Long, positively charged side chains make an awkward landing place for a binder. They are flexible and well hydrated, and covering them costs energy unless something replaces the water. The site considered here, on a helix-turn-helix transcriptional regulator from Alphaproteobacteria, mixes arginines and lysines with hydrophobic residues, and our binder, a nanobody, has to cope with both.

Target sequence: MSDVARSFAMSEATFRRSLARSGLGFSRVLQNTRLEKGLALLQATDAPISQIALECGFKTPSHFSDSFKKRFGIKPKAIRSAGD

Starting nanobody: QVQLVESGGGLVQAGGSLRLSCAVSGRTSNIDRMGWFRQAPGKEREFVATIHWVTGSTLYADSVKGRFTISRDTAKNMVFLQMNSLKIEDTALYYCAVGRLLYTDEVGLPGYWDYWGQGTQVTVSS

This is the structural model for those sequences.
């Protein structure tokens, strides 16, 4: 539990609120962990976005990209354009 | 624990500009989003703007788009709100807030934000 909260860069209180809000709170936290991994890979590597999506456990690149934008506010491609 | 201190509020004429600052201290490695909310007398606290700490992505309330700009300085643990073309209806107590896990459809809801400052008053006169 604390490792998952640490991966999200969040307090235990925030983690508990997220669990209460989602009704499937562990799944929401797990998806955020996958998205944080995706952000790190986009910043640290030049791997294709489709490969990163699969490696992070998403079934399709579009699901990854949509979820990523919903979480971080920008598309995965924009991370690489901005991060140069 | 995260602590937030707003500054930069004051009295300004309509059409003028003001820049708010928010200094963040404590366990800042857990910041996900910073945001600004405001509350006018007799009204509910309303969302103004947010910035994602890592990505720098911004979102604004429709009422302030094009006039207000949120920015951050991650090295100094500060967030700023540049307010231009101020209107009388912008008069409010402005709060800085930290969220530790926020999706973009949640940023407008005060209850999803974890830590709040005391607020700084902005008064716009005619």
């Amino acid at each position: 539990m604390s490792d998952v909260a640490r991966s999200f860069a969040m307090s235990e209180a925030t983690f508990r609120r997220s669990l209460a809000r989602s009704g499937l709170g562990f799944s929401r936290v797990l998806q955020n962990t996958r998205l944080e991994k995706g952000l790190a890979l986009l910043q640290a590597t030049d791997a294709p976005i489709s490969q990163i999506a699969l490696e992070c456990g998403f079934k399709t690149p579009s699901h990854f990209s949509d979820s990523f934008k919903k979480r971080f506010g920008i598309k995965p491609k924009a991370i690489r354009s901005a991060g140069d | 624990q995260v602590q937030l201190v707003e500054s930069g509020g004051g009295l300004v004429q309509a059409g003028g500009s003001l820049r708010l600052s928010c200094a963040v201290s404590g366990r800042t490695s857990n910041i996900d989003r910073m945001g600004w909310f405001r509350q006018a007398p007799g009204k509910e606290r309303e969302f103004v703007a947010t910035i994602h700490w890592v990505t720098g992505s911004t979102l604004y309330a429709d009422s302030v788009k094009g006039r207000f700009t949120i920015s951050r300085d991650t090295a100094k643990n500060m967030v700023f709100l540049q307010m231009n073309s101020l209107k009388i209806e912008d008069t409010a107590l402005y709060y800085c807030a930290v969220g530790r896990l926020l999706y973009t459809d949640e940023v407008g809801l005060p209850g999803y934000w974890d830590y709040w400052g005391q607020g700084t008053q902005v008064t716009v006169s005619s």

Every structure and every change in binding below comes from computation, not experiment. Residues are numbered sequentially along each chain rather than by an antibody scheme. All mutations are in the nanobody's binding loops, CDR1 to CDR3, and each mutant is built on the best design so far.

## Mutant 1: T55V

T55 sits in CDR2. Its contacts are unknown, because the starting nanobody cannot be placed reliably on the target.

The T55V mutant's predicted affinity is higher than the start's. V55 rests against the target's L39, F72 and I79. Valine resembles threonine with a methyl in place of the hydroxyl, which probably suits this oily patch. T55V is carried forward.

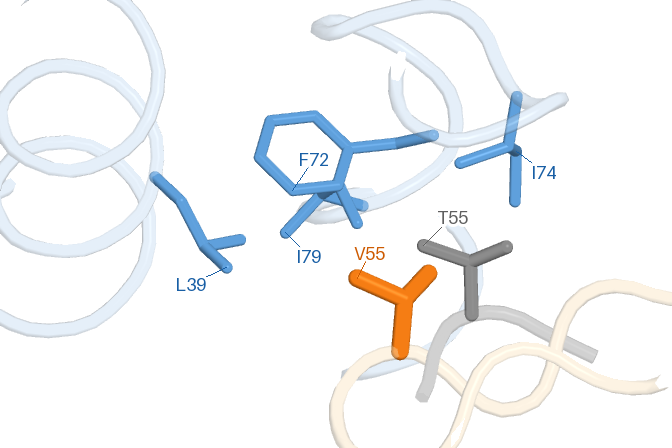
T55V beside target L39, F72, I74 and I79, with the old side chain gray, the new one orange and the target's residues blue. Dashes in these pictures mark polar contacts in a single prediction; only those that persist from model to model count as bonds in the text.

## Mutant 2: R33W

R33, in CDR1, only grazes the target's R71, F72 and G73.

R33W is predicted to make the nanobody bind worse, and the mutant has no dependable position on the target. Such faint contacts do little to explain the loss. R33 stays.

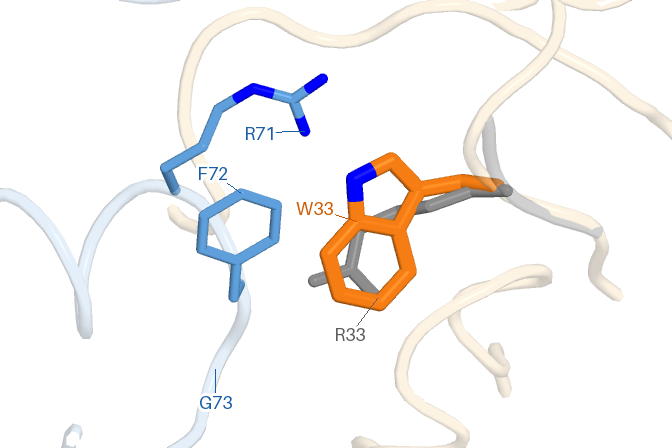
R33W laid onto the earlier design's pose, near target R71, F72 and G73.

## Mutant 3: S57N

S57, in CDR2, hydrogen-bonds to the backbone of target F72.

Think of S57N as a predicted downgrade, with no clear binding mode. Asparagine can form hydrogen bonds too, but its longer reach may be a poor match for a backbone partner that can hardly move. We keep serine.

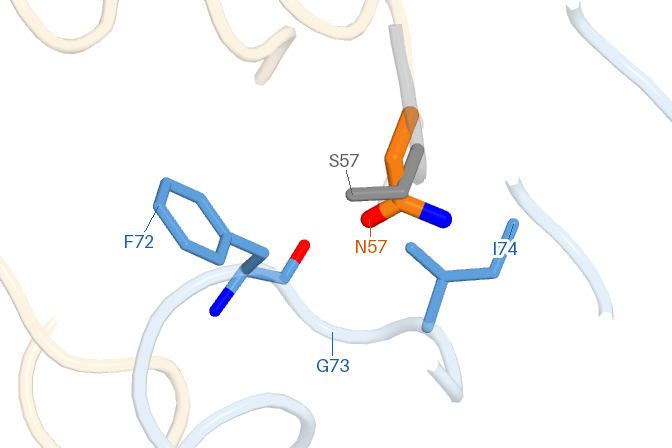
S57N near target F72, G73 and I74.

## Mutant 4: L102V/Y103L/G111Y/Y112F

In CDR3, the backbone of L102 hydrogen-bonds to target R71, while Y103 lies against target R28, K70 and R71. G111 and Y112 have no lasting contact.

Computed affinity falls far below that of the best design so far, and the placement becomes uncertain. Losing the ring at 103 is a plausible cause, but the mutations cannot be separated. None is kept.

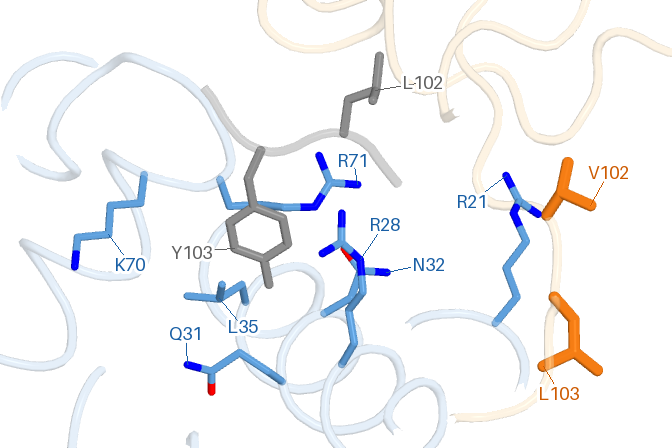
Y103L and L102V laid onto the earlier design's pose, with target residues including R28, N32, K70 and R71.

## Mutant 5: D32N/R33M/R100E/E106Q

The nanobody's D32, in CDR1, forms a salt bridge with target R71, though it also sits near the like-charged target E36. R33 brushes the target. In CDR3, E106 pairs with target R28, and R100 makes no steady contact.

This set makes predicted binding much worse, leaving no trustworthy pose. Amides cannot replace the charge in those salt bridges, which may be the trouble, although the arginine changes could matter too. The set is dropped.

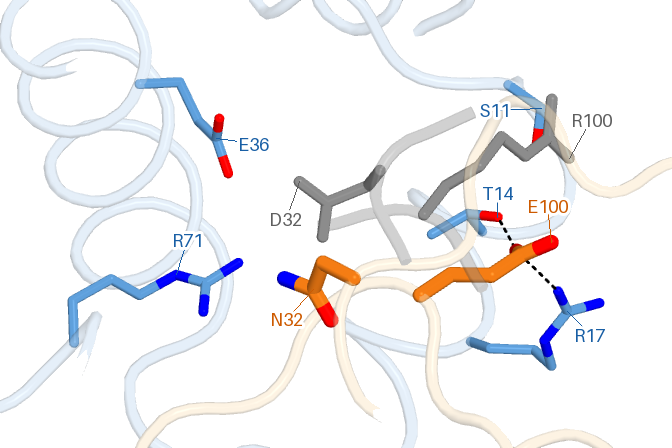
R100E and D32N, with target residues including R17, E36 and R71.

## Mutant 6: G111E

G111, in CDR3, has no persistent contact with the target.

G111E amounts to a large predicted downgrade, and the complex is no longer well defined. Contacts don't explain this. Glycine allows backbone angles that other residues resist, so the loop may need it to keep its shape. G111 remains.

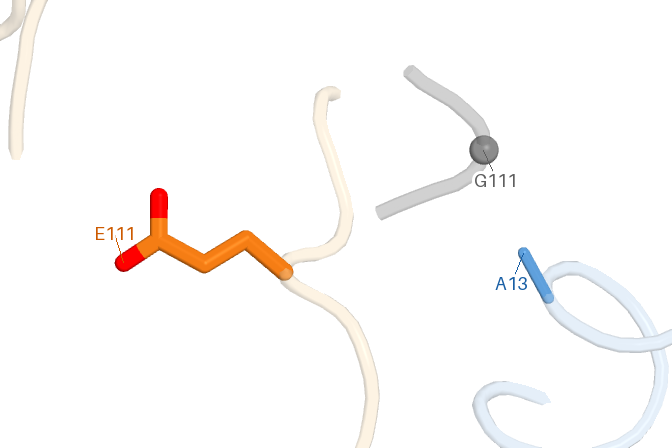
G111E laid onto the earlier design's pose, with target A13.

## Mutant 7: L102H/Y103H/T104Q/G111P

Along with L102, Y103 and G111, this changes T104 in CDR3. T104 leans on target K70 and hydrogen-bonds to its backbone through both main chain and side chain.

Predicted affinity is far lower, with no convincing placement. The mutant rewrites a run of contacting residues and swaps a flexible glycine for rigid proline, and either could be enough. We discard it.

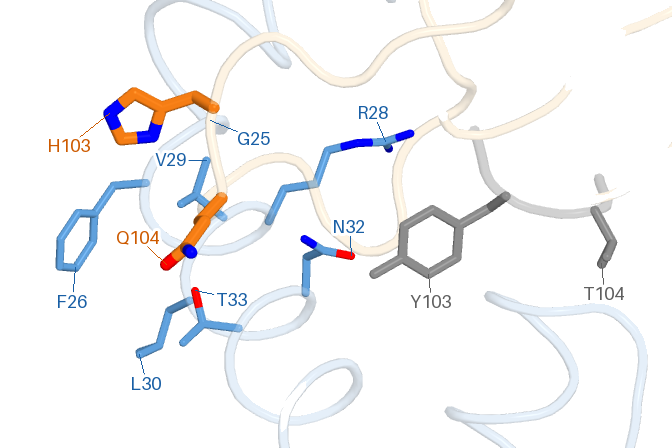
Y103H and T104Q laid onto the earlier design's pose, with target residues including F26, R28 and N32.

## Mutant 8: Y103W

The ring of Y103 lies against the target's R28, K70 and R71.

Y103W makes the nanobody a better binder in the prediction. Tryptophan keeps those partners, reaches target Q31 and L35, and hydrogen-bonds to target N32. Nearby, the nanobody's D105 gains a salt bridge with target R28, while L101 loses its backbone hydrogen bond to that arginine.

A broad, electron-rich ring suits both the charged tips and the hydrocarbon stems of arginine and lysine, which likely explains the gain. Y103W joins T55V.

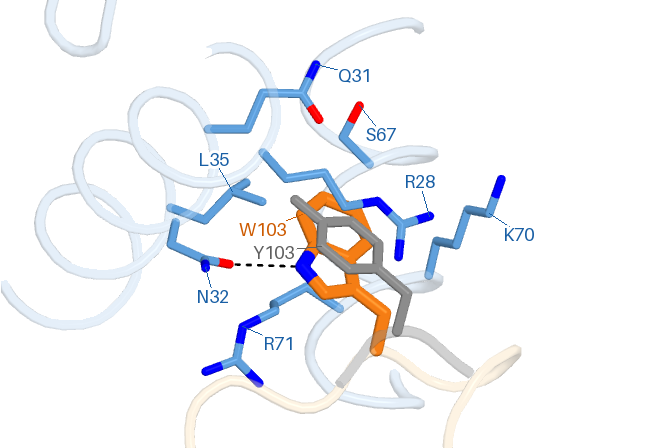
Y103W among target residues including R28, Q31, N32, L35, K70 and R71.

## Mutant 9: L102Y

L102 meets target R71 through a backbone hydrogen bond.

Count L102Y as a steep predicted downgrade, with no reliable pose. Tyrosine has the same backbone, so that bond alone doesn't explain the result. Perhaps the ring crowds its neighbors or reshapes CDR3. Leucine stays.

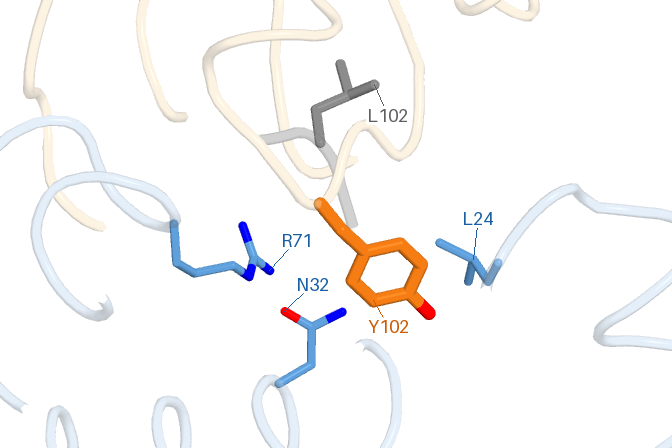
L102Y near target L24, N32 and R71.

## Mutant 10: W103E

W103 spreads across target R28, Q31, L35, K70 and R71 and hydrogen-bonds to target N32.

The mutant's computed affinity is much lower. The nanobody shifts, and E103 touches only target K70. V55 picks up contact with target F72, and L101 with target R28, but D105 loses its salt bridge. An acid looks natural among positive charges, yet this position seems to need a broad surface more. W103 is retained.

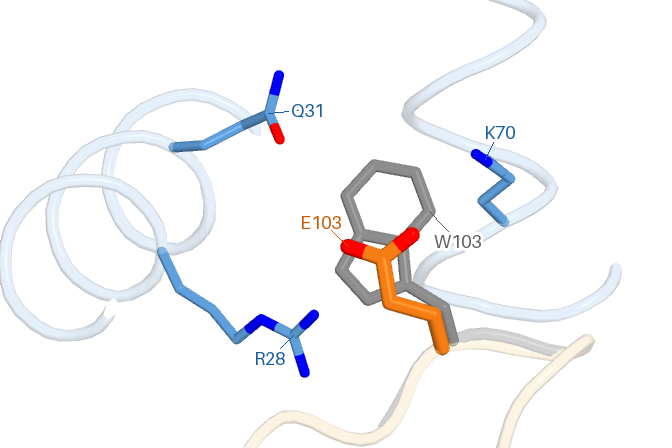
W103E near target R28, Q31 and K70, with the old binder laid onto the new pose.

## Mutant 11: S57G/L101Y/L102F/Y112H

S57 bonds to the backbone of target F72 and touches target G73. In CDR3, L101 rests on target N32, L102 bonds to target R71, and Y112 has no stable contact.

Together these mutations make modelled binding far worse, and the pose is uncertain. Another ring at 102 echoes L102Y, but losing the serine hydroxyl or enlarging L101 could also contribute. None goes forward.

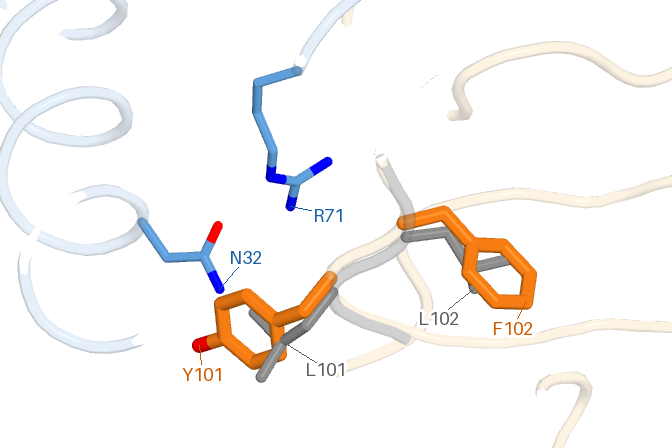
L101Y and L102F laid onto the earlier design's pose, near target N32 and R71.

## Mutant 12: R33Q

In the best design so far, R33 hydrogen-bonds to the backbone of target F72.

R33Q is a major predicted downgrade that leaves the nanobody without a settled position. The shorter glutamine may be unable to reach that backbone, while offering little packing surface in return. R33 stays.

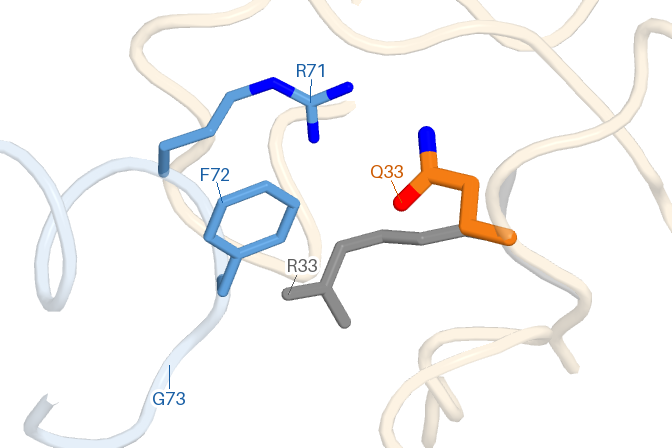
R33Q laid onto the earlier design's pose, near target R71, F72 and G73.

## Mutant 13: T104N

T104 sits against target K70 and holds its backbone through main-chain and side-chain hydrogen bonds.

Predicted affinity is lower with T104N. The main-chain bond survives, but the side-chain bond and the packing disappear, and a new bond from R33 to the backbone of target R71 does not make up for them. Threonine's compact, branched shape probably fits the lysine better. T104N is set aside.

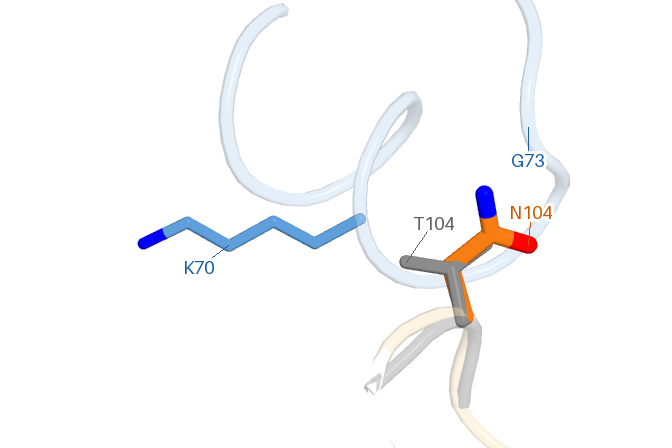
T104N near target K70 and G73, with the old binder laid onto the new pose.

## Mutant 14: G99A/Y112K

Neither G99 nor Y112, both in CDR3, touches the target consistently.

The pair makes the nanobody bind better, by prediction. A99 and K112 make no steady contact either. L101 regains its backbone bond to target R28, while W103 lets go of target Q31 and L35 and D105 loses its salt bridge. These contacts don't account for the gain, which may come from a change in loop shape caused by either mutation. Both are kept.

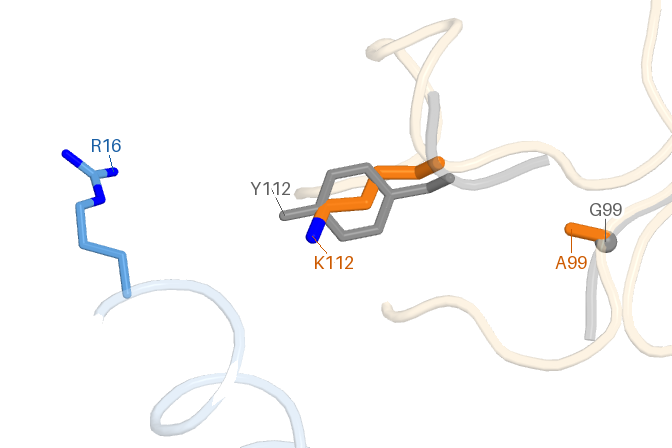
Y112K and G99A, with target R16.

## Mutant 15: M34A/V54R/W103Y/T104V

M34, in CDR1, has no regular target contact, and V54, in CDR2, skims target L39. W103 covers target R28, N32, K70 and R71, and T104 grips target K70.

Think of this combination as a downgrade to predicted binding. A34 stays out of contact. R54 forms a salt bridge with target E36 but also approaches the positive target R71. Y103 bonds to target Q31 and still touches R28 and R71, but gives up N32 and K70. V104 keeps the packing and main-chain bond to target K70.

Undoing Y103W is a reasonable suspect, as is charge repulsion, but neither is isolated here. The set is dropped.

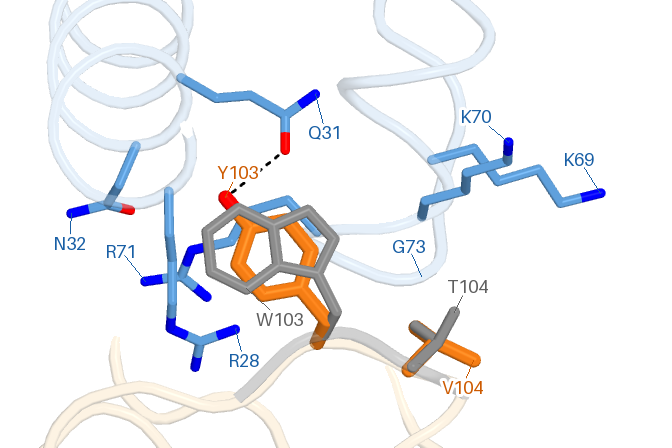
W103Y and T104V, with target residues including R28, Q31, N32, K70 and R71.

## Mutant 16: R33W/R100L/T104V/G108R

R33 now sits close to the like-charged target R71. T104 holds target K70, while R100 and G108, in CDR3, have no lasting contacts.

This mutant's predicted affinity is higher. W33 packs against target F72, and V104 preserves the packing and main-chain bond to target K70 without a hydroxyl. L100 and R108 make no steady contact.

Trading repulsion for aromatic packing could help, but R33W alone lowered predicted binding in an earlier background. Either its effect depends on context or the other mutations outweigh it. All are carried forward together.

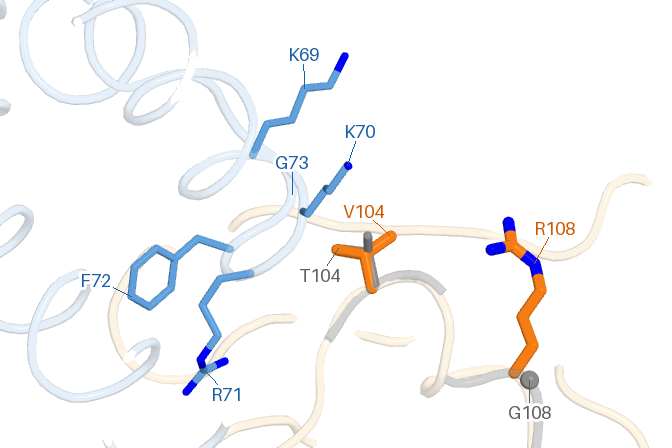
T104V and G108R, with target K69, K70, R71, F72 and G73.

## Mutant 17: W103H

W103 lies across target R28, N32, K70 and R71.

W103H makes computed binding much worse. Histidine touches target R28 and R71 and hydrogen-bonds to target N32, but misses K70. L101 also loses its hold on target R28 and N32, and V55 on target F72. The smaller, more polar ring apparently cannot support the interface as tryptophan does, so W103 stays.

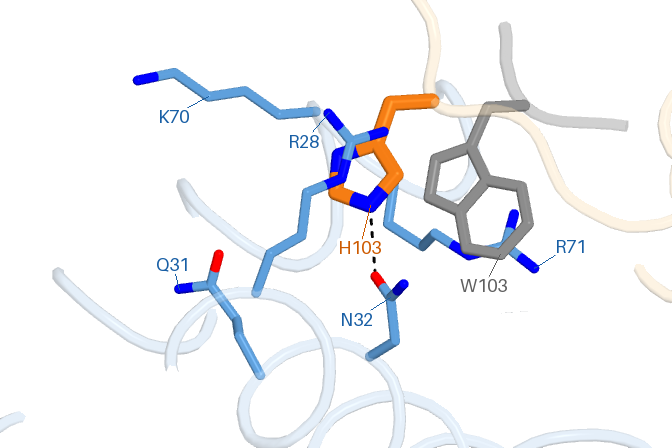
W103H among target R28, Q31, N32, K70 and R71.

## Mutant 18: S57D

S57 hydrogen-bonds to the backbone of target F72 and rests on target I74.

S57D comes out as a predicted downgrade. Aspartate touches target G73 and I74, but the hydrogen bond is gone. Serine probably donates that bond to a backbone carbonyl, which a charged aspartate cannot do. S57 is kept.

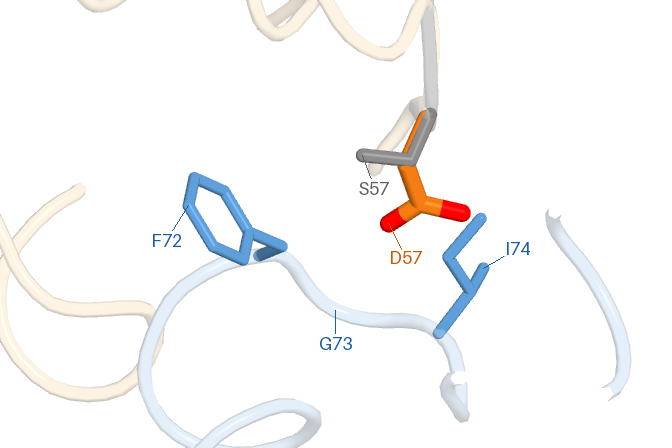
S57D near target F72, G73 and I74, with the old binder laid onto the new pose.

## What this target wants

The best design overall is mutant 16, which carries R33W/T55V/G99A/R100L/Y103W/T104V/G108R/Y112K. It is predicted to bind far better than the start, with a confidently modelled interface.

Final nanobody: QVQLVESGGGLVQAGGSLRLSCAVSGRTSNIDWMGWFRQAPGKEREFVATIHWVVGSTLYADSVKGRFTISRDTAKNMVFLQMNSLKIEDTALYYCAVALLLWVDEVRLPGKWDYWGQGTQVTVSS

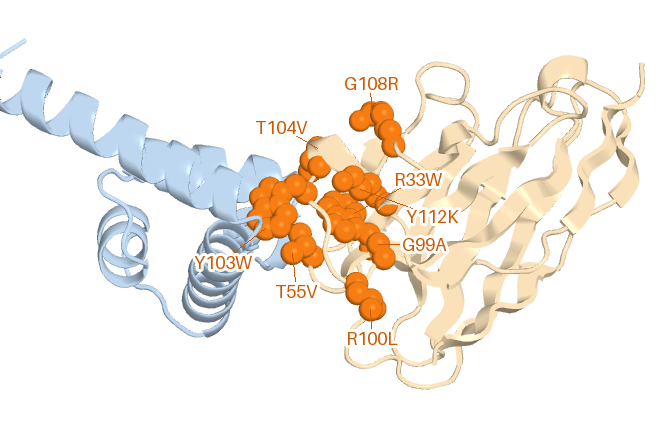
The whole final complex, with the target pale blue, the nanobody pale orange and the side chains that differ from the start as orange spheres.

The predictions favor a large aromatic side chain at nanobody position 103, spanning target R28, N32, K70 and R71. Tryptophan does best, ahead of tyrosine, while histidine and glutamate do poorly. Around it, the backbones of L101, L102 and V104 hydrogen-bond to target R28, R71 and K70, respectively. Position 104 appears to suit a small branched residue, threonine or valine. The acids D32 and E106 pair with target R71 and R28, though neither was changed on its own.

On the hydrophobic patch, the predictions favor valine at 55 against target L39, F72 and I79, with serine at 57 bonding to the backbone of F72. The nanobody's H52 and W33 also pack against that phenylalanine, although W33 succeeds only in combination.

The changes to avoid, by these predictions, are a smaller side chain at 103, a bulky ring at 102, asparagine or aspartate at 57, asparagine at 104, glutamine at 33, and replacing G111, which seems to matter even without a steady target contact.